# Fitting an antibody to a helical face of a phage-associated protein

The site on this phage-associated protein posed a mixed chemical problem. Its helices presented aromatic and aliphatic side chains close to carboxylates and amides, so an antibody Fv had to cover a greasy surface while accommodating polar neighbours. All structures and outcomes described here were predictions from a structural model, plausible but unverified by experiment.

Target sequence: MKIDYINFFEQVVPDWMRESNVKMQEVGFNTEAYWQWANQSIVAICEKYGNDSLINGQFHLIWEWLEDKANGG

Starting Fv, heavy-chain and light-chain variable domains: VH: QVQLVQSGAEVKKPGSSVKVSCKASGGPGFGLFAIISWVRQAPGQGLEWMGGIFLFLQEANYAQKFQGRVTITADESTSTAYMELSSLRSEDTAVYYCARSRRRYGMHVWGQGTTVTVSS VL: DIQMTQSPSSVSTSVGDRVTITCRASQDISNDLAWYQQKPGKAPKLLIYDASSLKSGVPSRFSGSGSGTDFTLTISTLQPEDFATYYCQQDYNSILTFGGGTKVDIK

The two are predicted to dock like this:
């Protein structure tokens, strides 16, 4: 199956970031509800792309960035 | 923020198995991309890495010494990781730790340890 | 598995002394090395990761150096709370290994 990487970066990532901001406003950052949503939504996207290494790598970086923010970074 | 709490002490007979649990709480829990390692320490001895699991892919890796005797798993729905060691011997008497690592940050969170005593 | 050889196995020293502990890897591990402190009855505590990066909250008297195969942990001015056992640990690949430990005792 051919992956549309342009659509991933143009649509999927920005939409996720927007949804993440909405979720943070809704339930608060660094809450159980936020982390549960982030986990489930990222897993769903990564599985949709067959766990492609570029897709997984992008969300790995986003996750680590969020953990750093939660720890005061 | 993240805390790891392990199951209680165990006393086992030679030839049996032990399964130790490690539950994460606080913050993101284990973390989607975390590695959960199991490290043991026999009385008066150093630290010995047994194996670990990369949670995102559920991929476990084991030290050569323990390959075939240890199984490491995780249940993300309960935020709990497990280590099962089979065919126990007196030499397996040790404190067993779980520890969480992130990309590049070493094992920065440790459980309190679980003492396993193989009968004597 | 990558072998980590740590020396010395123990050192007797005094408060205020400079303590140097070395760790040698059986192959090039770049800078993928961590240092831990452990006190009796306690879980290990991370001090340094990536060979030289100090974990938040660790006193600046601790420093790490080296790359490739040879690494050093230095305590510049030993404090009473620094009497402990120290371990290096490589994380270059998916199979992690610890050094044998260095016990730092009061003279």
């Amino acid at each position: 199956m051919k992956i549309d990487y342009i659509n991933f970066f143009e649509q999927v990532v920005p939409d996720w970031m927007r949804e993440s901001n909405v979720k943070m406003q809704e339930v608060g950052f660094n809450t159980e509800a936020y982390w549960q949503w982030a986990n489930q939504s990222i897993v769903a996207i990564c599985e949709k792309y067959g766990n492609d290494s570029l897709i997984n790598g992008q969300f790995h970086l986003i996750w680590e960035w969020l953990e750093d923010k939660a720890n005061g970074g | 923020q993240v805390q790891l709490v392990q199951s209680g002490a165990e006393v086992k007979k030679p030839g049996s198995s032990v399964k130790v649990s490690c539950k994460a709480s606080g913050g993101p829990g284990f973390g989607l991309f975390a590695i959960i390692s199991w490290v043991r320490q026999a009385p008066g001895q150093g630290l010995e890495w047994m194996g670990g699991i990369f949670l995102f892919l559920q991929e476990a890796n084991y030290a050569q010494k323990f390959q075939g005797r240890v199984t490491i798993t995780a249940d993300e729905s309960t935020s709990t990781a497990y280590m099962e060691l089979s065919s126990l011997r007196s030499e397996d008497t040790a404190v067993y730790y779980c520890a969480r690592s992130r990309r590049r940050y070493g094992m920065h969170v440790w459980g309190q340890g679980t003492t396993v005593t193989v009968s004597s | 598995d990558i072998q980590m050889t740590q020396s010395p196995s123990s050192v007797s020293t005094s408060v205020g002394d400079r303590v140097t502990i070395t760790c040698r890897a059986s192959q090039d591990i770049s800078n993928d090395l961590a240092w831990y402190q452990q006190k009796p009855g306690k879980a290990p505590k991370l001090l340094i990761y990536d060979a030289s990066s100090l974990k938040s909250g660790v006193p600046s008297r601790f420093s790490g150096s080296g790359s490739g195969t040879d690494f050093t942990l230095t305590i510049s001015t030993l404090q009473p709370e620094d009497f402990a056992t120290y371990y290096c640990q490589q994380d270059y690949n998916s199979i992690l290994t610890f050094g044998g430990g260095t016990k730092v005792d009061i003279k």

Numbering runs sequentially along each chain, without an antibody scheme.

In the starting model, heavy-chain Pro28, Leu32 and Phe33 of CDR-H1 lay along the target's helices, and Phe56 of CDR-H2 met target Cys46 and Asn56. Heavy-chain Arg100 and Arg102 of CDR-H3 paired with target carboxylates. Each candidate was compared with the baseline, the best design up to that point.

## Heavy-chain P28Y/L57Y

Consider P28Y/L57Y, which was predicted to help binding. Heavy-chain Tyr28 kept proline's packing on target Trp35 and Glu67 and added a hydrogen bond to Asn71. In CDR-H2, Tyr57 hydrogen-bonded to target Asn56, where leucine had made no lasting contact. Reaching these amides plausibly outweighed the lost packing of heavy-chain Arg102 on target Glu67, though neither replacement could be credited alone. This became the baseline.

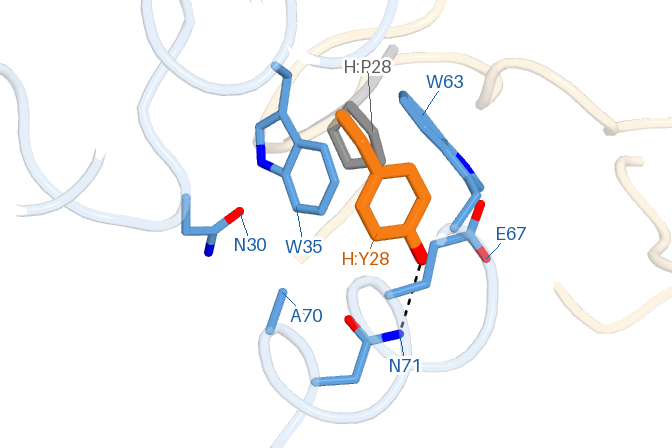
Heavy-chain P28Y, with the old side chain gray, the new one orange, and target residues including Trp35, Glu67 and Asn71 blue. These views use one predicted model apiece and draw its polar contacts as dashes; some don't hold up in repeat predictions, and the text doesn't count them.

## Heavy-chain Y28P/F30L/Y57L

The Y28P/F30L/Y57L variant was predicted to bind about as well as the baseline. Both tyrosine hydrogen bonds disappeared, Pro28 rested on target Trp35, Trp63 and Glu67, and heavy-chain position 30 still had no persistent partner. Heavy-chain Arg102 regained its packing on Glu67, and Tyr105 hydrogen-bonded to target Asp68. These gains, or an indirect effect of Leu30, may have offset the losses. The baseline stood.

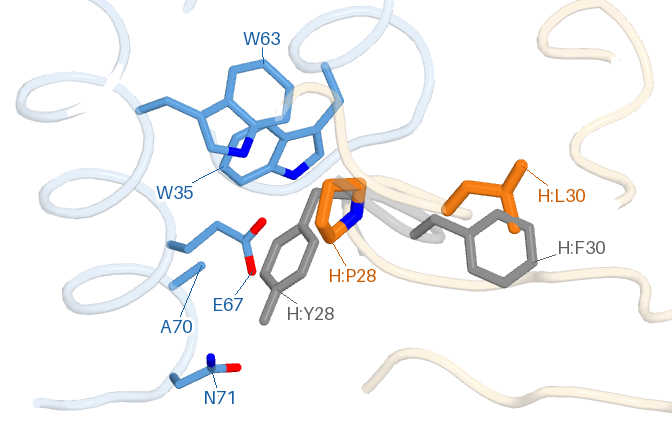
Heavy-chain Y28P/F30L near target Trp35, Trp63, Glu67 and Asn71.

## Heavy-chain Y28K/F33S

With Y28K/F33S in place, binding was expected to fall far below the baseline, and the model found no reliable docking. Heavy-chain Phe33 had lain against target Phe59, His60 and Trp63, an aromatic cluster that serine is too small to cover. Lysine also removed the ring beside target Trp35, so either loss could have contributed.

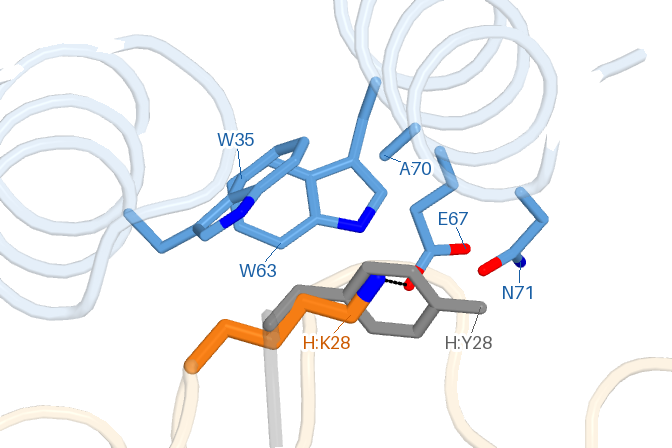
Heavy-chain Y28K near target Trp35, Glu67 and Asn71.

## Heavy-chain L32F/F33E

With L32F/F33E, the Fv ranked far below the baseline in predicted binding. No trustworthy complex emerged. Heavy-chain Leu32 had fitted among target Asn39, Ile42, Val43 and Trp63, where a rigid ring may have been too bulky. Glutamate at 33 would have brought a charge, costly to desolvate, against the aromatic cluster.

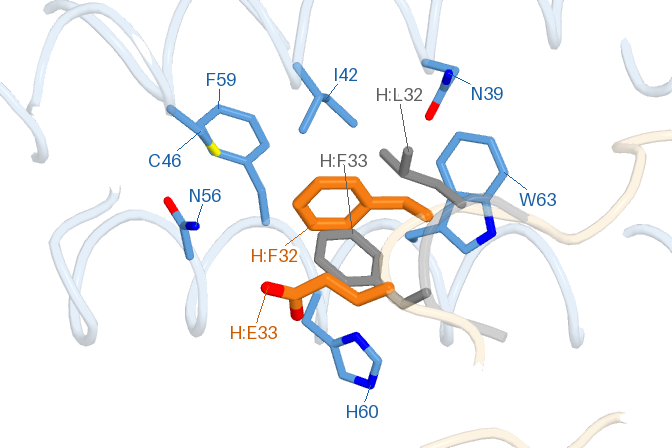
Heavy-chain L32F/F33E near target Ile42, Phe59, His60 and Trp63.

## Heavy-chain F33K/R100D

The affinity prediction for F33K/R100D was a steep decline from the baseline. The binding geometry was left uncertain. Lysine lacked the flat face that heavy-chain Phe33 had offered the target's rings, while Asp100 replaced a salt bridge to target Glu67 with likely repulsion.

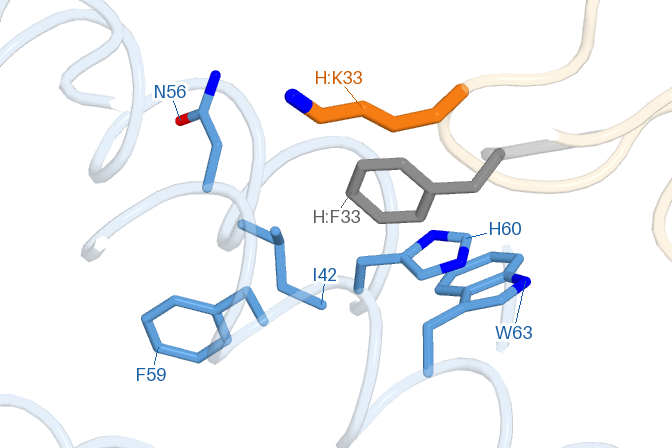
Heavy-chain F33K near target Phe59, His60 and Trp63.

## Heavy-chain Y28H/L32R

Next came Y28H/L32R, which was predicted to hurt binding severely. The Fv could not be placed convincingly, even with heavy-chain Phe33 intact. Arginine at 32 would have pushed a long, charged group toward target Ile42 and Val43, and the shorter histidine may not have spanned from Trp35 to Asn71 as tyrosine had.

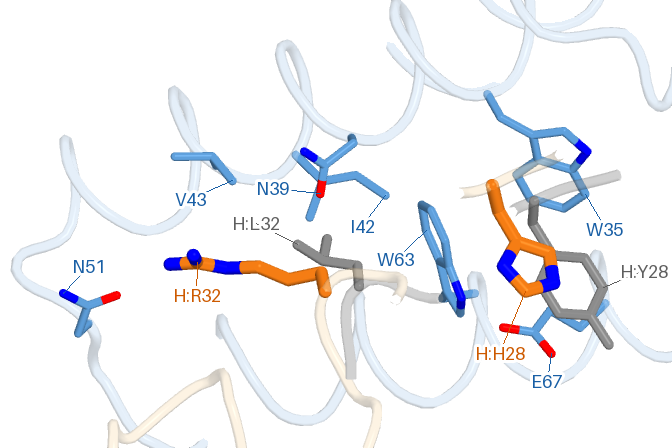
Heavy-chain Y28H/L32R near target Trp35, Ile42, Val43 and Trp63.

## Heavy-chain R103I with light-chain S94D

The R103I/S94D variant was expected to bind about as strongly as the baseline. Heavy-chain Arg103 had only grazed target Glu64, and isoleucine found no regular partner. Light-chain position 94, in CDR-L3, stayed clear of the target as either residue. Both positions appeared peripheral enough to tolerate a change of charge, and neither replacement was kept.

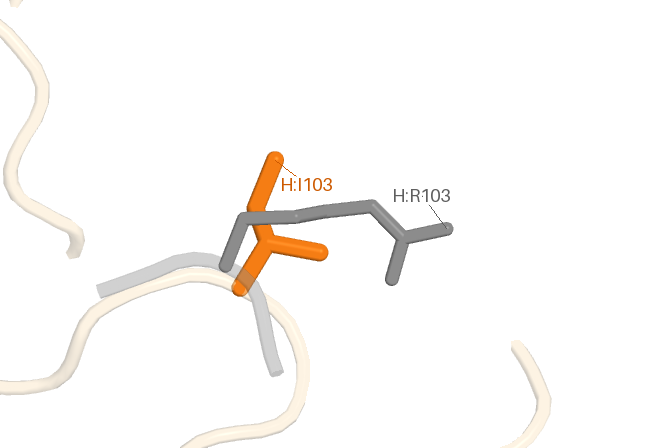
Heavy-chain R103I, with no target residue near enough to draw.

## Heavy-chain G31M/F33H

Once G31M/F33H was introduced, binding was expected to drop sharply from the baseline. The model gave no dependable arrangement. Heavy-chain Gly31 had skimmed target Trp63 and Glu67, perhaps leaving little room for methionine. Histidine retained a ring at 33, but a smaller, more polar one that presumably suited the aromatic cluster less well.

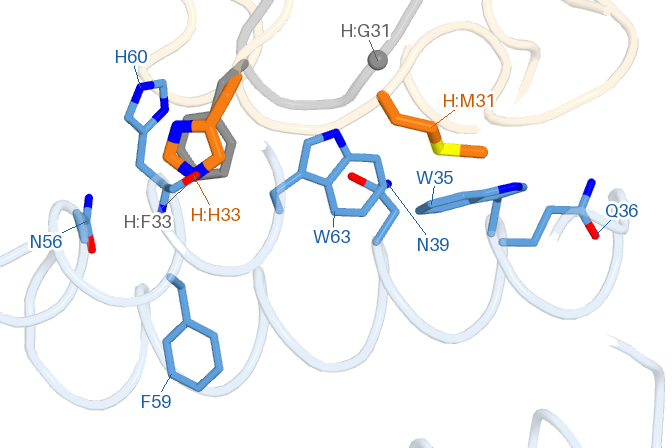
Heavy-chain G31M/F33H near target Trp35, Phe59, His60 and Trp63.

## Heavy-chain G31D/L32V/F56H

Carrying G31D/L32V/F56H, the Fv ranked far below the baseline in modelled binding. Its position on the target shifted. Asp31 pressed on target Trp63, while Val32 made a backbone hydrogen bond to Asn39 and kept only Val43 of leucine's packing partners. His56 also met Val43, abandoning Cys46 and Asn56.

Heavy-chain Tyr28 traded target Glu67 and Asn71 for Gln36, Asn39 and Trp63, and Arg102 lost its salt bridge to Asp68. The new contacts apparently could not compensate for the disturbed fit.

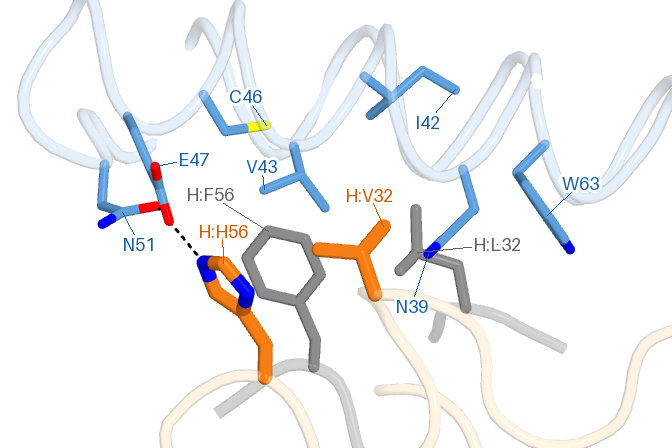
Heavy-chain L32V/F56H near target Asn39, Ile42, Val43 and Cys46.

## Heavy-chain F33Y/R102I

For F33Y/R102I, computed affinity showed a large decline from the baseline. Tyr33 preserved the aromatic packing and added a hydrogen bond to the backbone of target His60, although heavy-chain Leu32 lost touch with Val43. Ile102 still lay against target Glu64 but could not reproduce arginine's salt bridges to Glu64, Glu67 and Asp68. Lost charge pairing seemed the likelier cause, though the tyrosine could not be ruled out.

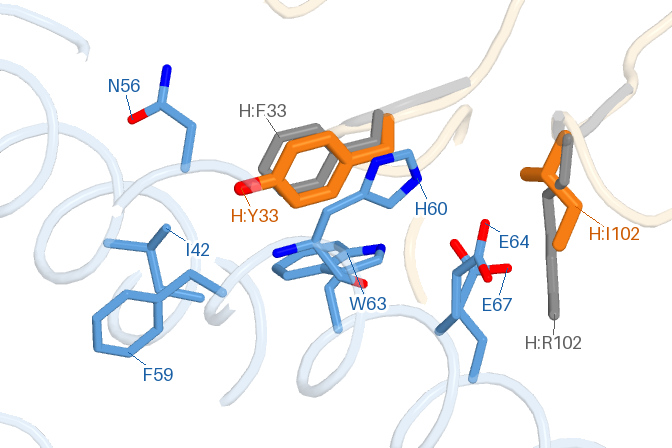
Heavy-chain F33Y/R102I near target Phe59, His60, Trp63, Glu64 and Glu67.

## Heavy-chain Y28F with light-chain S94G

Take Y28F/S94G, which was predicted to hurt binding. Heavy-chain Phe28 still packed on target Trp35 and Glu67 but had no hydroxyl for Asn71, and Arg102 recovered its packing on Glu67. Light-chain position 94 remained out of contact. The result suggested that the hydroxyl was useful here, although glycine could have acted indirectly, and the earlier proline candidate had managed without that bond.

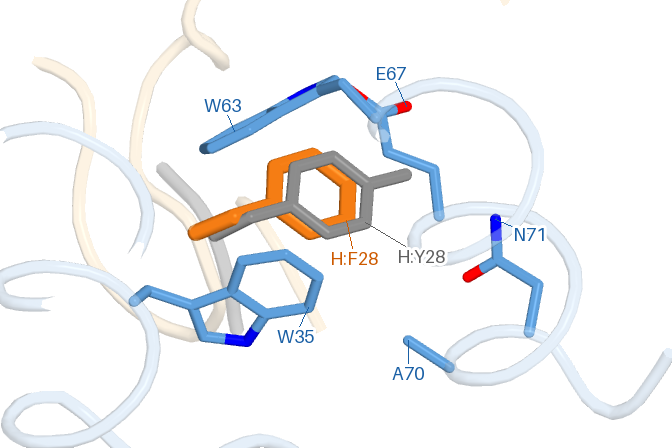
Heavy-chain Y28F near target Trp35, Glu67 and Asn71.

## Heavy-chain F30L/Y105K

The F30L/Y105K variant was predicted to bind better than the baseline. Neither position held a stable target contact before or after, and the only gain was packing of heavy-chain Tyr28 on target Asn71. The contacts therefore explained little. Leu30 might have settled CDR-H1, or Lys105 in CDR-H3 might have attracted the acidic surface from a distance. Both were carried into the new baseline.

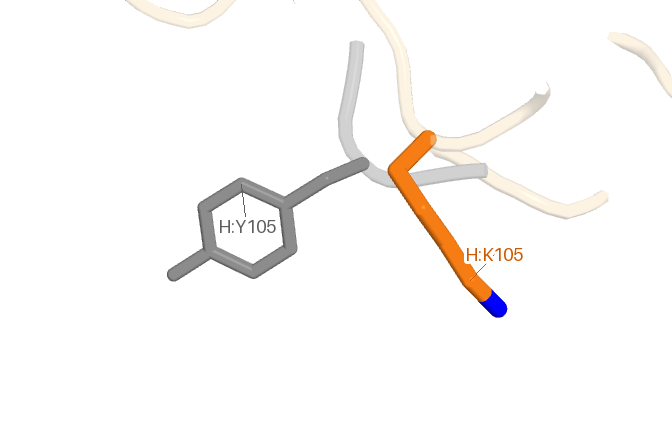
Heavy-chain Y105K, with no target residue within drawing range.

## Heavy-chain F56Y/R103V with light-chain S94K

With F56Y/R103V/S94K added, binding was expected to rise above the baseline. Heavy-chain Tyr56 kept target Cys46, gave up Asn56, packed on Val43 and Asn51, and hydrogen-bonded to Asn51. Heavy-chain Val103 only brushed target His60, and light-chain Lys94 had no consistent contact. A ring with a polar tip suited this border between hydrophobic helix and polar loop, making Tyr56 the most visible explanation, though it was not isolated. All three replacements entered the baseline.

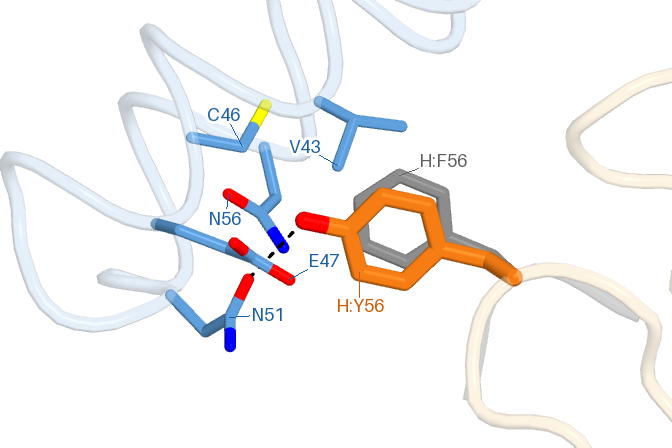
Heavy-chain F56Y near target Val43, Cys46, Asn51 and Asn56.

## Heavy-chain G31R/L32I

With G31R/L32I, the Fv was expected to rank far beneath the baseline as a binder. Arg31 lay across target Trp35, Asn39 and Trp63, a surface much larger than glycine had touched. Ile32 kept Asn39, Ile42 and Trp63 and gained a backbone hydrogen bond to Asn39, but lost Val43. Despite the added contact, a side chain at 31 or branching nearer the backbone at 32 may have strained the loop.

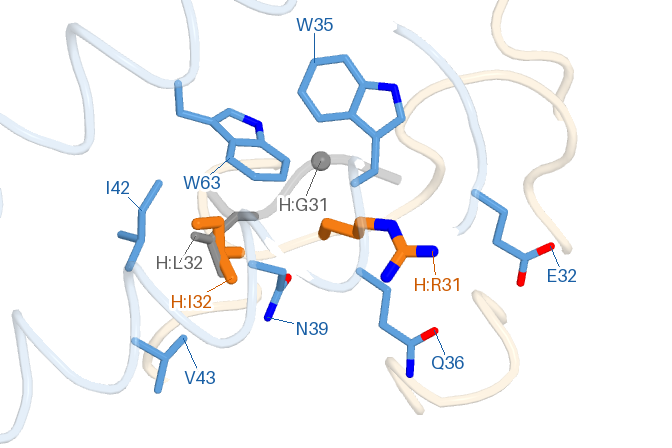
Heavy-chain G31R/L32I near target Trp35, Asn39, Val43 and Trp63.

## Heavy-chain F33N/R102H

The predicted affinity of F33N/R102H fell far short of the baseline. Asn33 touched target His60 and hydrogen-bonded to Glu64, but surrendered Ile42, Phe59 and Trp63. His102 still packed on Glu64 and hydrogen-bonded to Glu67, yet arginine's salt bridges and its bond to the Glu64 backbone were gone.

Elsewhere, heavy-chain Tyr56 gained target His60, Leu32 lost Val43, and framework Glu76 lost its hydrogen bond to Asn39. Neutral polar contacts seemed poor substitutes for hydrophobic burial and charge pairing.

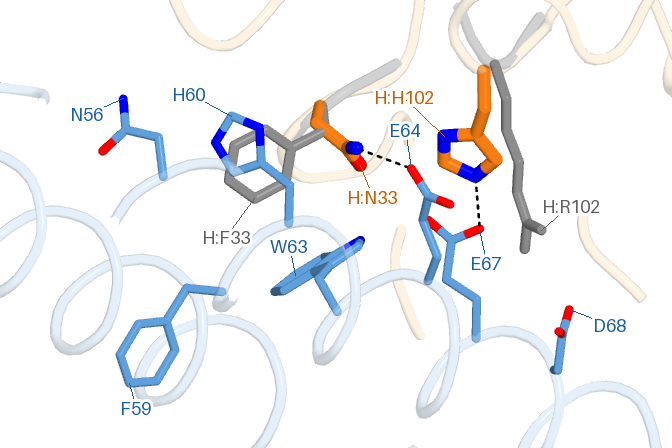
Heavy-chain F33N/R102H near target Phe59, Trp63, Glu64, Glu67 and Asp68.

## Heavy-chain G27E/L32F

Turning to G27E/L32F, the model predicted severe harm to binding. It settled on no credible complex. Heavy-chain Gly27 had lain lightly against target Asn30, Thr31, Glu32 and Trp35, so glutamate risked crowding and repulsion from Glu32. Phenylalanine at 32 again accompanied a large loss, consistent with limited room beside target Ile42 and Val43.

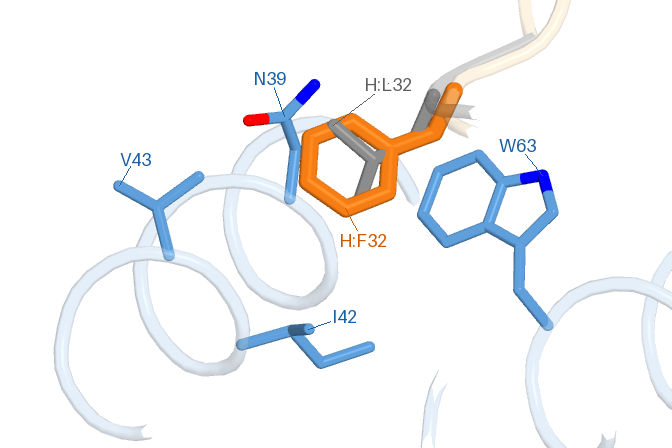
Heavy-chain L32F near target Asn39, Ile42, Val43 and Trp63.

## Heavy-chain G27P/Y28R/L32I

The G27P/Y28R/L32I variant was predicted to bind far worse than the baseline. Pro27 packed on the residues glycine had only grazed. Arg28 retained target Trp35 and the hydrogen bond to Asn71, adding a hydrogen bond to Asn30 and a salt bridge to Glu67, but lost packing on Ala70 and Asn71. Ile32 again missed Val43. That recurring gap, or a loop stiffened by proline, may have mattered, but the contacts did not fully explain so large a drop.

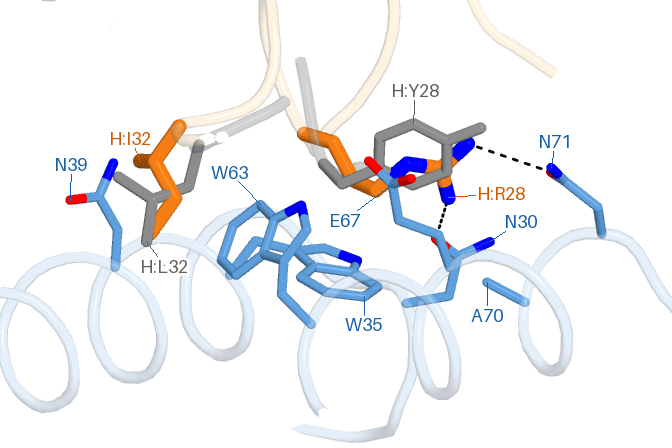
Heavy-chain Y28R/L32I near target Asn30, Trp35, Asn39, Glu67 and Asn71.

## The resulting design

The best design overall combined heavy-chain P28Y/F30L/F56Y/L57Y/R103V/Y105K with light-chain S94K. It was predicted to bind far better than the start, with a confidently modelled interface.

Final sequence: VH: QVQLVQSGAEVKKPGSSVKVSCKASGGYGLGLFAIISWVRQAPGQGLEWMGGIFLYYQEANYAQKFQGRVTITADESTSTAYMELSSLRSEDTAVYYCARSRVRKGMHVWGQGTTVTVSS VL: DIQMTQSPSSVSTSVGDRVTITCRASQDISNDLAWYQQKPGKAPKLLIYDASSLKSGVPSRFSGSGSGTDFTLTISTLQPEDFATYYCQQDYNKILTFGGGTKVDIK

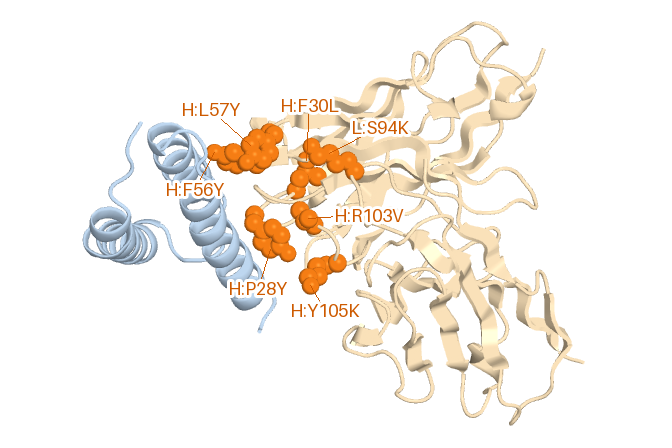
The whole final complex, with the target pale blue, the binder pale orange, and side chains differing from the start as orange spheres.

## What the target wanted from a binder

The predictions favored a hydrophobic centre, with heavy-chain Leu32 among target Asn39, Ile42, Val43 and Trp63, and Phe33 against Ile42, Phe59, His60 and Trp63. Every candidate that altered either fared far worse, although each also carried another replacement. Beside this centre, they favored heavy-chain Arg100 and Arg102 facing the acidic patch of target Glu64, Glu67 and Asp68.

At the rim they favored tyrosines, whose rings packed while their hydroxyls could reach amides: heavy-chain Tyr28 to target Asn71, Tyr56 to Asn51 and Tyr57 to Asn56. Heavy-chain framework Gln1 and Glu76 added contacts with target Asn71 and Asn39, while heavy-chain positions 30, 103 and 105 and light-chain 94 tolerated change.

The predictions argued against small or charged residues at heavy-chain 33, a different size or branching at 32, replacing the glycines at 27 and 31, and removing positive charge from 100 or 102. Extra contacts did not rescue candidates that disturbed these features.